# A nanobody against a Chlorobiaceae anti-sigma factor antagonist

A tyrosine, with an aspartate close by on either side, marks the loop where a nanobody meets this anti-sigma factor antagonist from Chlorobiaceae. All structures and changes in binding described here are computed, not measured.

Target: MIISENTFNNITVIALQGTLDARNAPQLKQFNSAGAAANSIVINLSEVDFLDSSGLGAIVSITRLKRSQGGDVILACMNDKVRNVFEITHVYKLFDIYDDVEAATLNAEKKQTSL

Starting nanobody: QVQLVESGGGLVQAGGSLRLSCAASGNLSNIVGMGWYRQTPGSQRELVATIEARNRFDAGNTNYVDSVKGRFTISGDNAKNTVYLQMSSLKPEDTAVYYCNLEKKTSYGWIYKAYWGQGTQVTVSS

Predicted structure:
């Protein structure tokens, strides 16, 4: 699994590529995203080909850590396979989820300007 | 599908006022928010003002970027399916293309879809 990081509108965007499963979940959990702990981030899922319960748990774990520090995690661009995992598990209830990365970053920016 | 049509942009001298309008049409169910964003060449779009949707275009909580607080007012009109941005005390720094944004939930009920207008140019001369 490849993890890349970019900044868009002062929002860190983490793009995941490949398979997010039990073999790769630790890589995501150990990833230390750039920026202040209180800033919201976007995870771009457009290049995720496979996601299982271990991969889903890694996303949830990072999100809970980020929220404990005053930030949030917004998700973007799920394919049909990833969407089905979120739907079946009801994990979608934990996130704001967009079909567009720019819209997701703008949602993250709104949360940072809302006091 | 939603269509957004912006109007009201133009050239204005510093200190002047403009009112931008964004007329929405199409499937307007499950709207969660509307807003105005702006972009200058070579930059990414930035937030100007947003409304949380309470009943379609009725304003709930509003939010403004600090640089426009006290000068710009966002509002909505359910009768016209329209969002407005009243801009006053305009400065040259407000020169940009202004984009209307509408967010709604998709038919799946938990993925947000954003719709954008084509933009309207605002130019503030000194």
């Amino acid at each position: 699994m490849i993890i890349s990081e970019n900044t868009f509108n002062n929002i860190t965007v983490i793009a995941l590529q490949g398979t997010l499963d039990a073999r790769n979940a630790p890589q995501l959990k150990q990833f230390n995203s750039a920026g202040a702990a209180a800033n919201s981030i976007v995870i771009n899922l457009s290049e995720v080909d496979f996601l299982d319960s271990s991969g889903l748990g890694a996303i949830v774990s990072i999100t809970r850590l980020k929220r404990s520090q005053g930030g949030d995690v917004i998700l973007a661009c799920m394919n049909d396979k990833v969407r089905n995992v979120f739907e079946i598990t009801h994990v979608y209830k934990l996130f704001d989820i967009y079909d567009d990365v720019e819209a997701a970053t703008l949602n993250a920016e709104k949360k940072q300007t809302s006091l | 599908q939603v269509q957004l049509v912006e109007s009201g942009g133009g050239l204005v001298q510093a200190g002047g006022s403009l009112r931008l309008s964004c007329a929405a049409s199409g499937n307007l169910s499950n709207i969660v928010g509307m807003g105005w964003y702006r972009q200058t060449p070579g930059s990414q779009r930035e937030l100007v003002a947003t409304i949380e949707a309470r009943n379609r275009f009725d304003a709930g909580n509003t939010n403004y970027v600090d640089s426009v607080k006290g000068r710009f007012t966002i509002s909505g009109d359910n009768a016209k399916n329209t969002v407005y941005l009243q801009m006053s005390s305009l400065k040259p720094e407000d020169t940009a293309v202004y984009y209307c944004n509408l967010e709604k939930k998709t038919s799946y009920g938990w993925i947000y879809k954003a719709y954008w207008g084509q933009g309207t140019q605002v130019t503030v001369s000194s």

Numbering runs sequentially along each chain, without an antibody scheme. The nanobody's CDR3 lies along the target's Asp96–Ile97–Tyr98–Asp99 loop and reaches the helical residues Arg83, Glu87 and Tyr92. Its framework meets the target's Phe8, Asn9, Glu102, Leu106 and Lys110. Each step makes replacements in the baseline, the best design so far.

## Step 1: Y108W

The nanobody's Tyr108, in CDR3, rests against the target's Arg83. With tryptophan there, predicted binding is about the same, and the baseline stands. The indole also lies on Arg83 and finds no new partner, so either ring seems adequate.

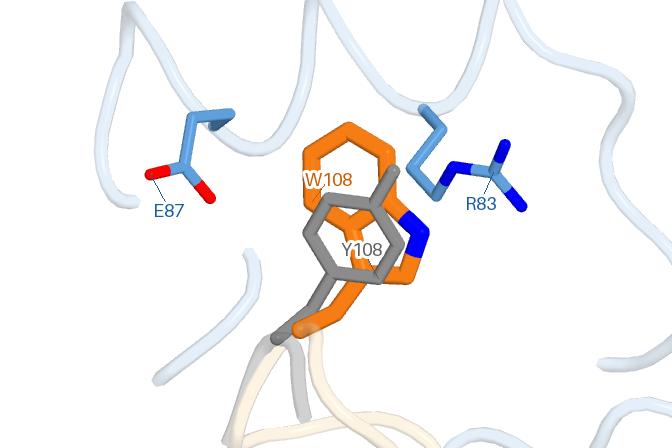
Y108W near the target's Arg83 and Glu87, with the old side chain gray, the new one orange and target residues blue. Each close-up shows one of several predicted models, with close polar atoms joined by dashes; some don't hold up in repeat predictions, and the text doesn't count them.

## Step 2: W110G

Trp110 of CDR3 nestles among the target's Met78, Arg83, Phe86, Glu87, Tyr92 and Ile97. The glycine variant is predicted to bind worse and is dropped. It cannot be placed reliably on the target. Removing the side chain probably empties a largely hydrophobic pocket and loosens the loop.

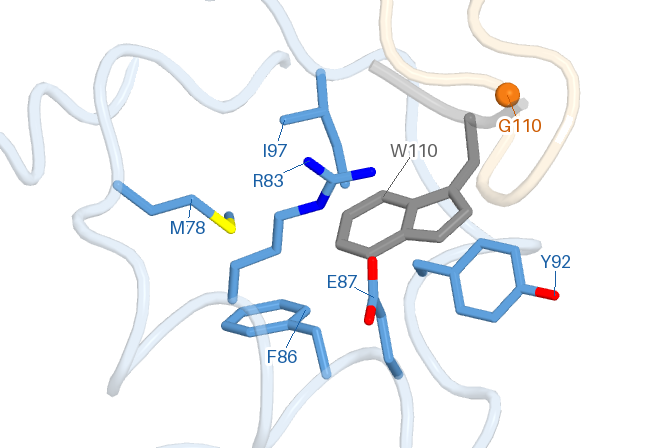
W110G with the target's Met78, Arg83, Phe86, Glu87, Tyr92 and Ile97.

## Step 3: Y112F

Tyr112 of CDR3 lies against the target's Asp96 and Tyr98, while its backbone hydrogen-bonds to the backbone of Ile97 and Asp99. Phenylalanine leaves predicted binding essentially unchanged, so tyrosine stays. All those contacts survive, suggesting that the hydroxyl contributes little.

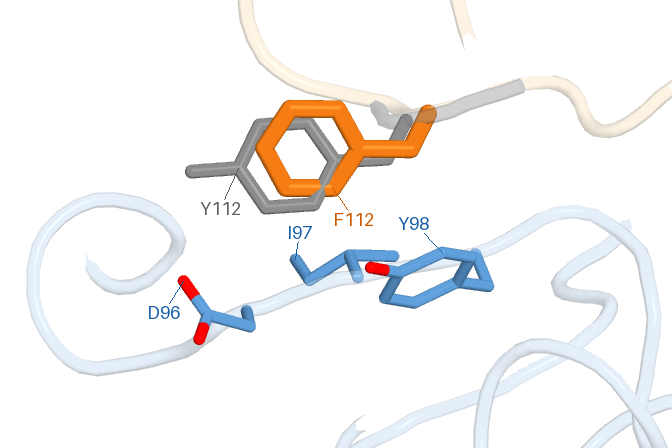
Y112F beside the target's Asp96, Ile97 and Tyr98.

## Step 4: T50D and W110V

Thr50, in CDR2, touches the target's Lys110, and the nanobody's Trp110 fills the pocket by Tyr92 and Ile97. Predicted binding is weaker with this pair, and neither replacement is kept. The modelled complex is too uncertain to show contacts. Given the glycine result, losing the large ring is the likelier cause, though the two changes are not separated.

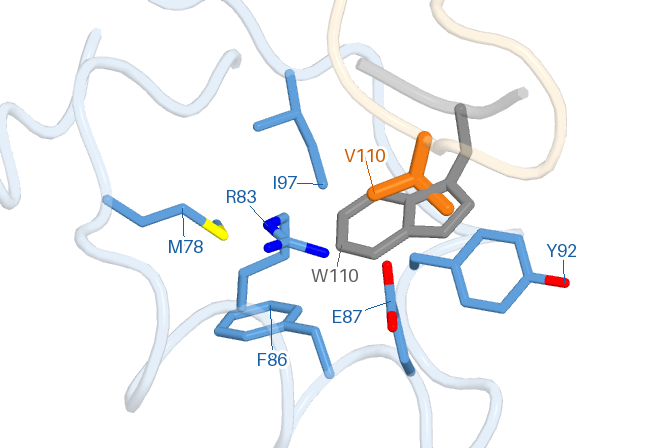
W110V among the target's Met78, Arg83, Phe86, Glu87, Tyr92 and Ile97.

## Step 5: T50D and A114N

Thr50, against the target's Lys110, again becomes aspartate, this time with a replacement at CDR3's Ala114, which only grazes the target's Asp99 and Ala103. Predicted binding holds level, and the baseline is unchanged.

Asp50 forms a salt bridge with Lys110 and Asn114 leans on Ala103, but the nanobody's Glu103 loses contact with Tyr98. Gains and losses may cancel. The tolerance of Asp50 here also points to valine as the trouble in step 4.

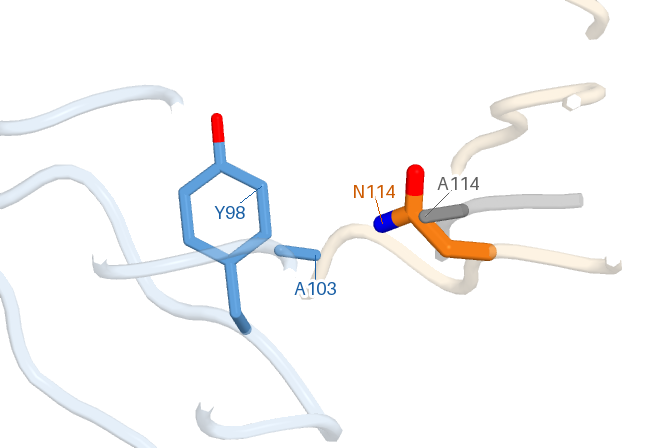
A114N near the target's Tyr98 and Ala103.

## Step 6: E103M

Glu103 of CDR3 touches the target's Tyr98 and hydrogen-bonds to it. Methionine is predicted to bind about equally well and is not adopted. It trades the hydrogen bond for nonpolar contact with the target's Tyr98 and Ala103. Elsewhere, the backbone of the nanobody's Ala114 bonds to Asp99, and its Trp116 reaches Glu102. The carboxylate appears dispensable.

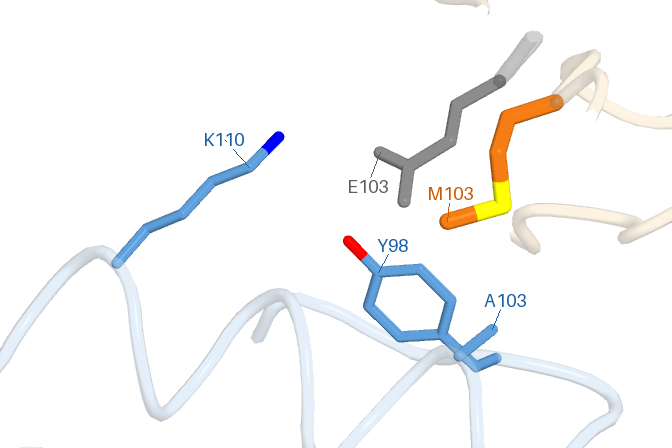
E103M with the target's Tyr98, Ala103 and Lys110.

## Step 7: E103I and I111R

Glu103, the partner of the target's Tyr98, changes together with CDR3's Ile111, which contacts Arg83 and Tyr98. This variant is predicted to bind worse and is set aside. No dependable arrangement of the complex emerges. Arginine may be repelled by the target's Arg83, but an effect of the isoleucine cannot be excluded.

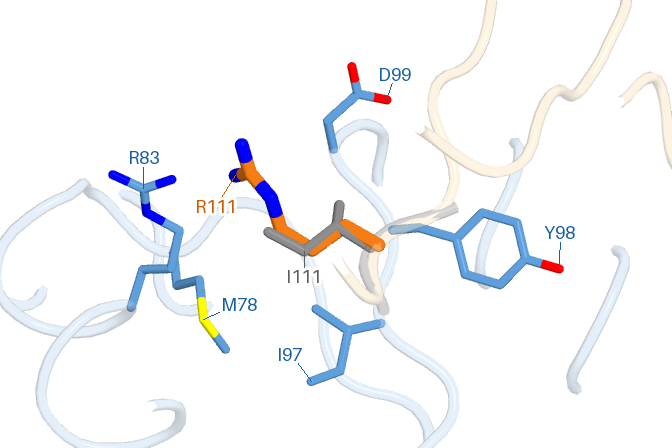
I111R near the target's Met78, Arg83, Ile97, Tyr98 and Asp99.

## Step 8: I111Q

Ile111, lying against the target's Arg83 and Tyr98, now changes alone. Glutamine makes no appreciable difference to predicted binding, so isoleucine remains. The amide hydrogen-bonds to Arg83, the side chain touches Ile97, and the nanobody's Trp110 gains a hydrogen bond to Glu87. These bonds may only repay the cost of shedding water.

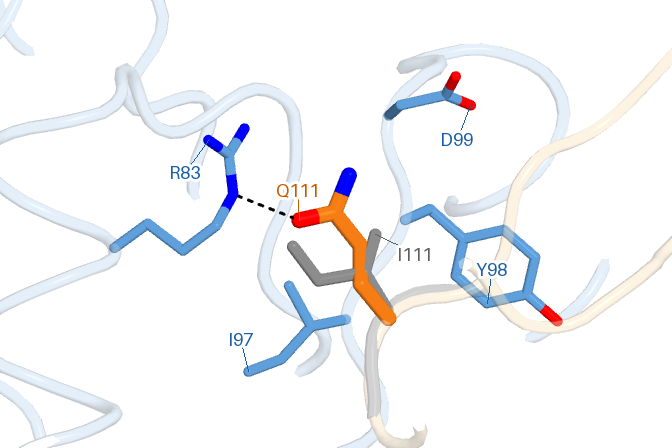
I111Q with the target's Arg83, Ile97, Tyr98 and Asp99.

## Step 9: K113H

Lys113 of CDR3 lies against the target's Asp99 and forms a salt bridge with it. With histidine, predicted binding is stronger, and this design becomes the baseline.

His113 stays against Asp99 through a hydrogen bond, and the nanobody's Ile111 now touches that aspartate too. A compact ring may be cheaper to hold in place than a flexible lysine, whose salt bridge must compete with water.

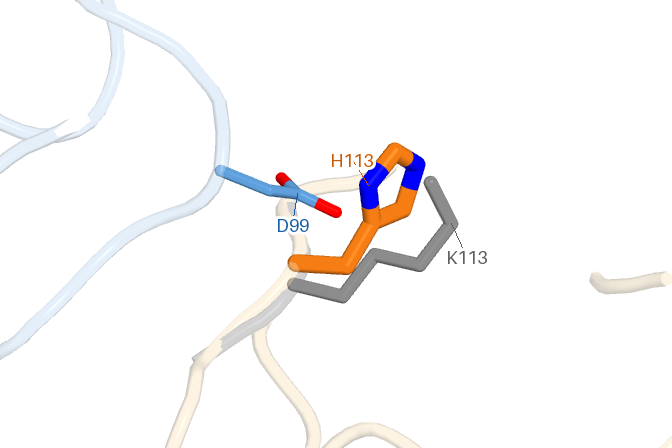
K113H beside the target's Asp99.

## Step 10: W110Y and Y112R

Trp110 occupies the target's pocket, while Tyr112 rests on Tyr98 and pairs its backbone with Ile97 and Asp99. The double replacement is predicted to bind better, and both changes enter the baseline.

Tyr110 covers less of the pocket but keeps Tyr92 and Ile97 and hydrogen-bonds to Glu87. Arg112 preserves the backbone pairing, lies along Asp96 and Tyr98, and forms a salt bridge with Asp96. The nanobody's Ile111 leaves Arg83 and Tyr98. Both new side chains suit acidic partners, and this step alone cannot divide the credit.

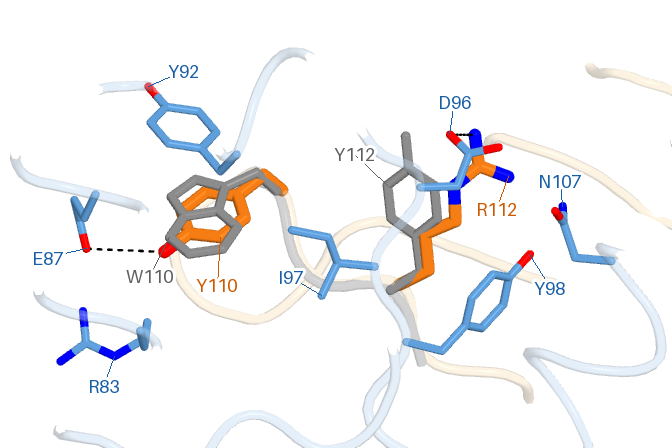
W110Y and Y112R with the target's Arg83, Glu87, Tyr92, Asp96, Ile97, Tyr98 and Asn107.

## Step 11: R112Y and H113R

Arg112 makes the salt bridge to the target's Asp96, and His113 hydrogen-bonds to Asp99. Replacing both weakens predicted binding, so the baseline holds.

Tyr112 keeps the backbone bonds and Tyr98 but loses Asp96. Arg113 forms a salt bridge with Asp99, and Ile111 settles against the target's Arg83, Ile97 and Tyr98. Moving the positive charge along the loop seems a poor exchange, though either replacement could be responsible.

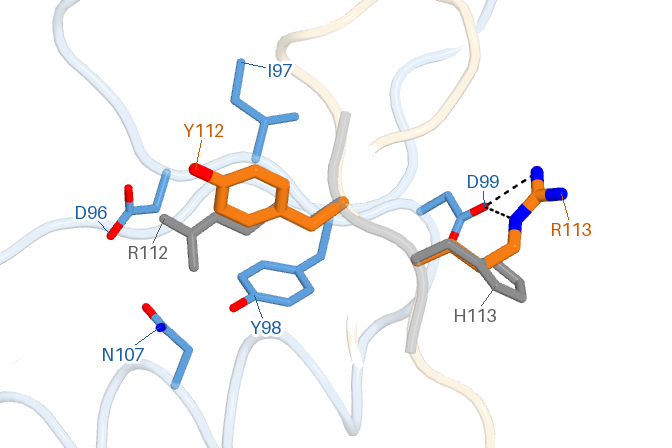
R112Y and H113R along the target's Asp96, Ile97, Tyr98, Asp99 and Asn107.

## Step 12: R112F

Only Arg112 changes here, from its place against the target's Asp96 and Tyr98. The phenylalanine variant is predicted to bind worse and is discarded. Backbone pairing and contact with Tyr98 persist, and Ile111 again picks up Arg83, Ile97 and Tyr98. That extra packing apparently cannot make up for losing Asp96.

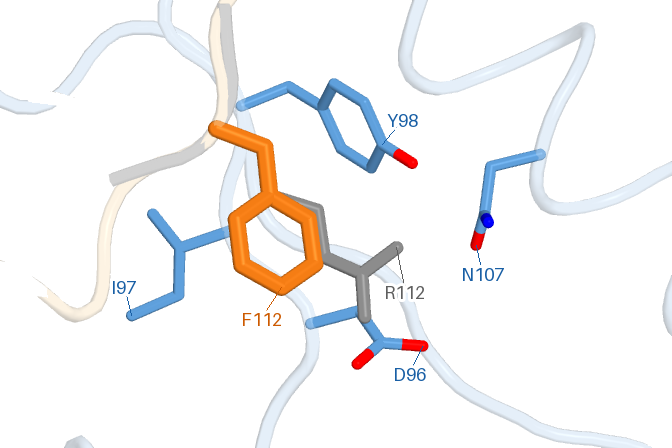
R112F near the target's Asp96, Ile97, Tyr98 and Asn107.

## Step 13: E103V

The nanobody's Glu103 still touches and hydrogen-bonds to the target's Tyr98. Predicted binding is stronger with valine, which joins the baseline.

Val103 sits against Tyr98, and the nanobody's Arg112 now supplies a hydrogen bond to that tyrosine. Removing a negative charge beside an acidic loop may help, as may freeing Tyr98 for the arginine. Methionine also removed the charge, without benefit, but it is longer and was tried before Arg112 was present.

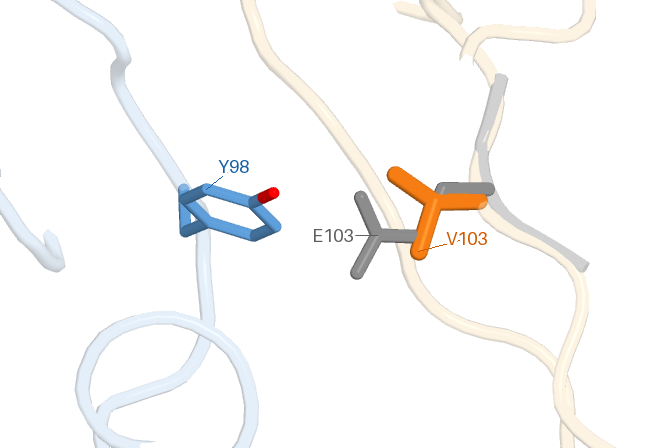
E103V against the target's Tyr98.

## Step 14: R112Q

Beyond its backbone bonds, Arg112 now lies along the target's Asp96 and Tyr98, with a salt bridge to one and a hydrogen bond to the other. Glutamine gives weaker predicted binding and is not kept.

It retains the backbone pairing and the bond to Tyr98 but loses Asp96. The nanobody's Val103 slips off Tyr98, while Ile111 regains Arg83. A shorter, neutral side chain seems unable to serve both partners.

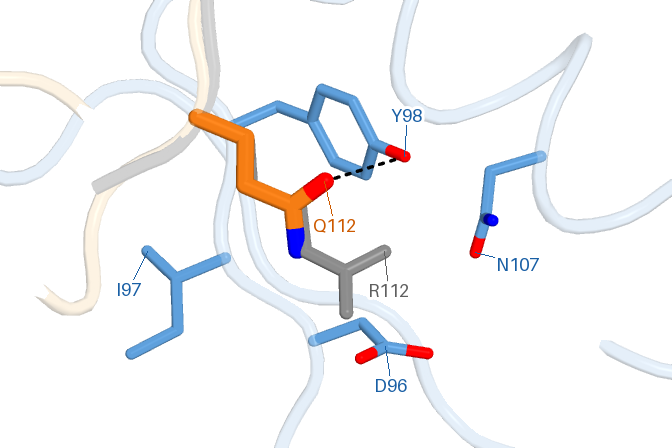
R112Q with the target's Asp96, Ile97, Tyr98 and Asn107.

## Step 15: R112Y

Arg112, which links the target's Asp96 and Tyr98, reverts to the starting tyrosine. The design is predicted to bind worse, so arginine stays.

The ring touches both residues, the backbone bonds hold, and the nanobody's Tyr110 and Ile111 gain contact with Arg83. The salt bridge and the hydrogen bond to Tyr98 are gone, however, suggesting that covering this surface is not enough.

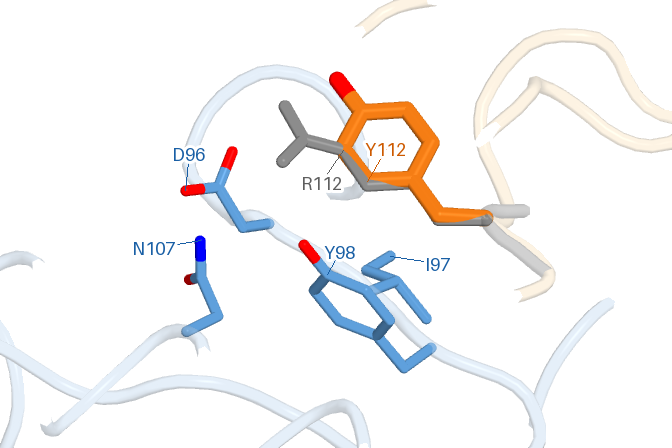
R112Y beside the target's Asp96, Ile97, Tyr98 and Asn107.

## Step 16: R112K

Lysine preserves the charge of Arg112, which bonds to the target's Asp96 and Tyr98. Predicted binding is weaker, and the baseline remains.

Lys112 keeps the salt bridge, the backbone pairing and contact with Tyr98, but neither lies along Asp96 nor hydrogen-bonds to the tyrosine. Val103 again leaves Tyr98 as Ile111 gains Arg83. Charge alone appears insufficient, probably because arginine's broad guanidinium can engage both partners at once.

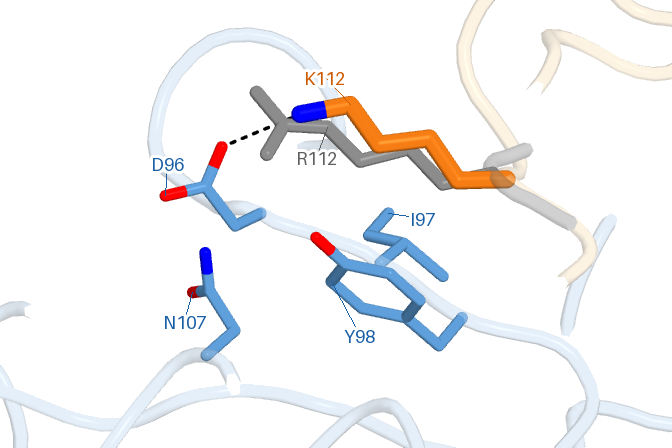
R112K near the target's Asp96, Ile97, Tyr98 and Asn107.

## The resulting design

The best design is that of step 13, carrying E103V, W110Y, Y112R and K113H, all in CDR3. It is predicted to bind far better than the starting nanobody, and its interface is modelled with confidence.

Final nanobody: QVQLVESGGGLVQAGGSLRLSCAASGNLSNIVGMGWYRQTPGSQRELVATIEARNRFDAGNTNYVDSVKGRFTISGDNAKNTVYLQMSSLKPEDTAVYYCNLVKKTSYGYIRHAYWGQGTQVTVSS

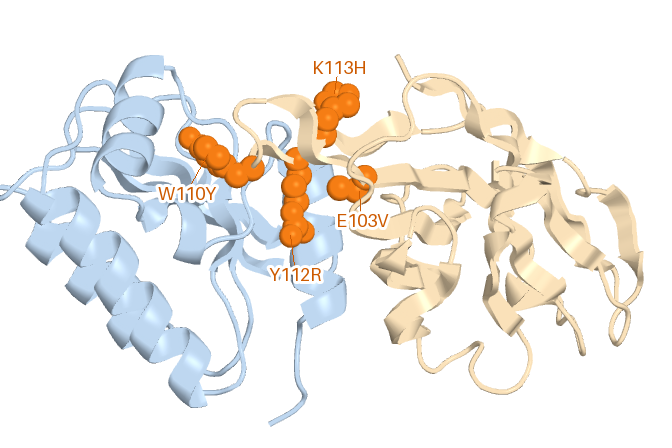
The whole final complex, with the target pale blue, the nanobody pale orange and the side chains that differ from the start as orange spheres.

## What this target wants

The predictions favor a CDR3 that pairs its backbone with the target's Ile97 and Asp99 at nanobody position 112. Arginine is the preferred side chain there, engaging both Asp96 and Tyr98. Histidine suits position 113, facing Asp99, and a small nonpolar valine suits 103, against Tyr98. Position 110 appears to need a large aromatic ring against Tyr92 and Ile97. Tyrosine there also bonds to Glu87, though it was never compared with tryptophan on its own.

The contacts with the target's Arg83 look more forgiving, accepting tyrosine or tryptophan at nanobody position 108 and isoleucine or glutamine at 111. The framework was not varied. Its Tyr37 and Trp116 cover the target's Leu106, Gln44 and Arg45 meet Phe8, Asn9 and Glu102, and Leu47 and Asn63 flank Lys110.

The predictions argue against small side chains at nanobody position 110, against giving up Arg112 even for lysine, and, less certainly, against arginine at 111. They also discourage adding salt bridges for their own sake, since what matters seems to be how well the whole side chain fits its partners.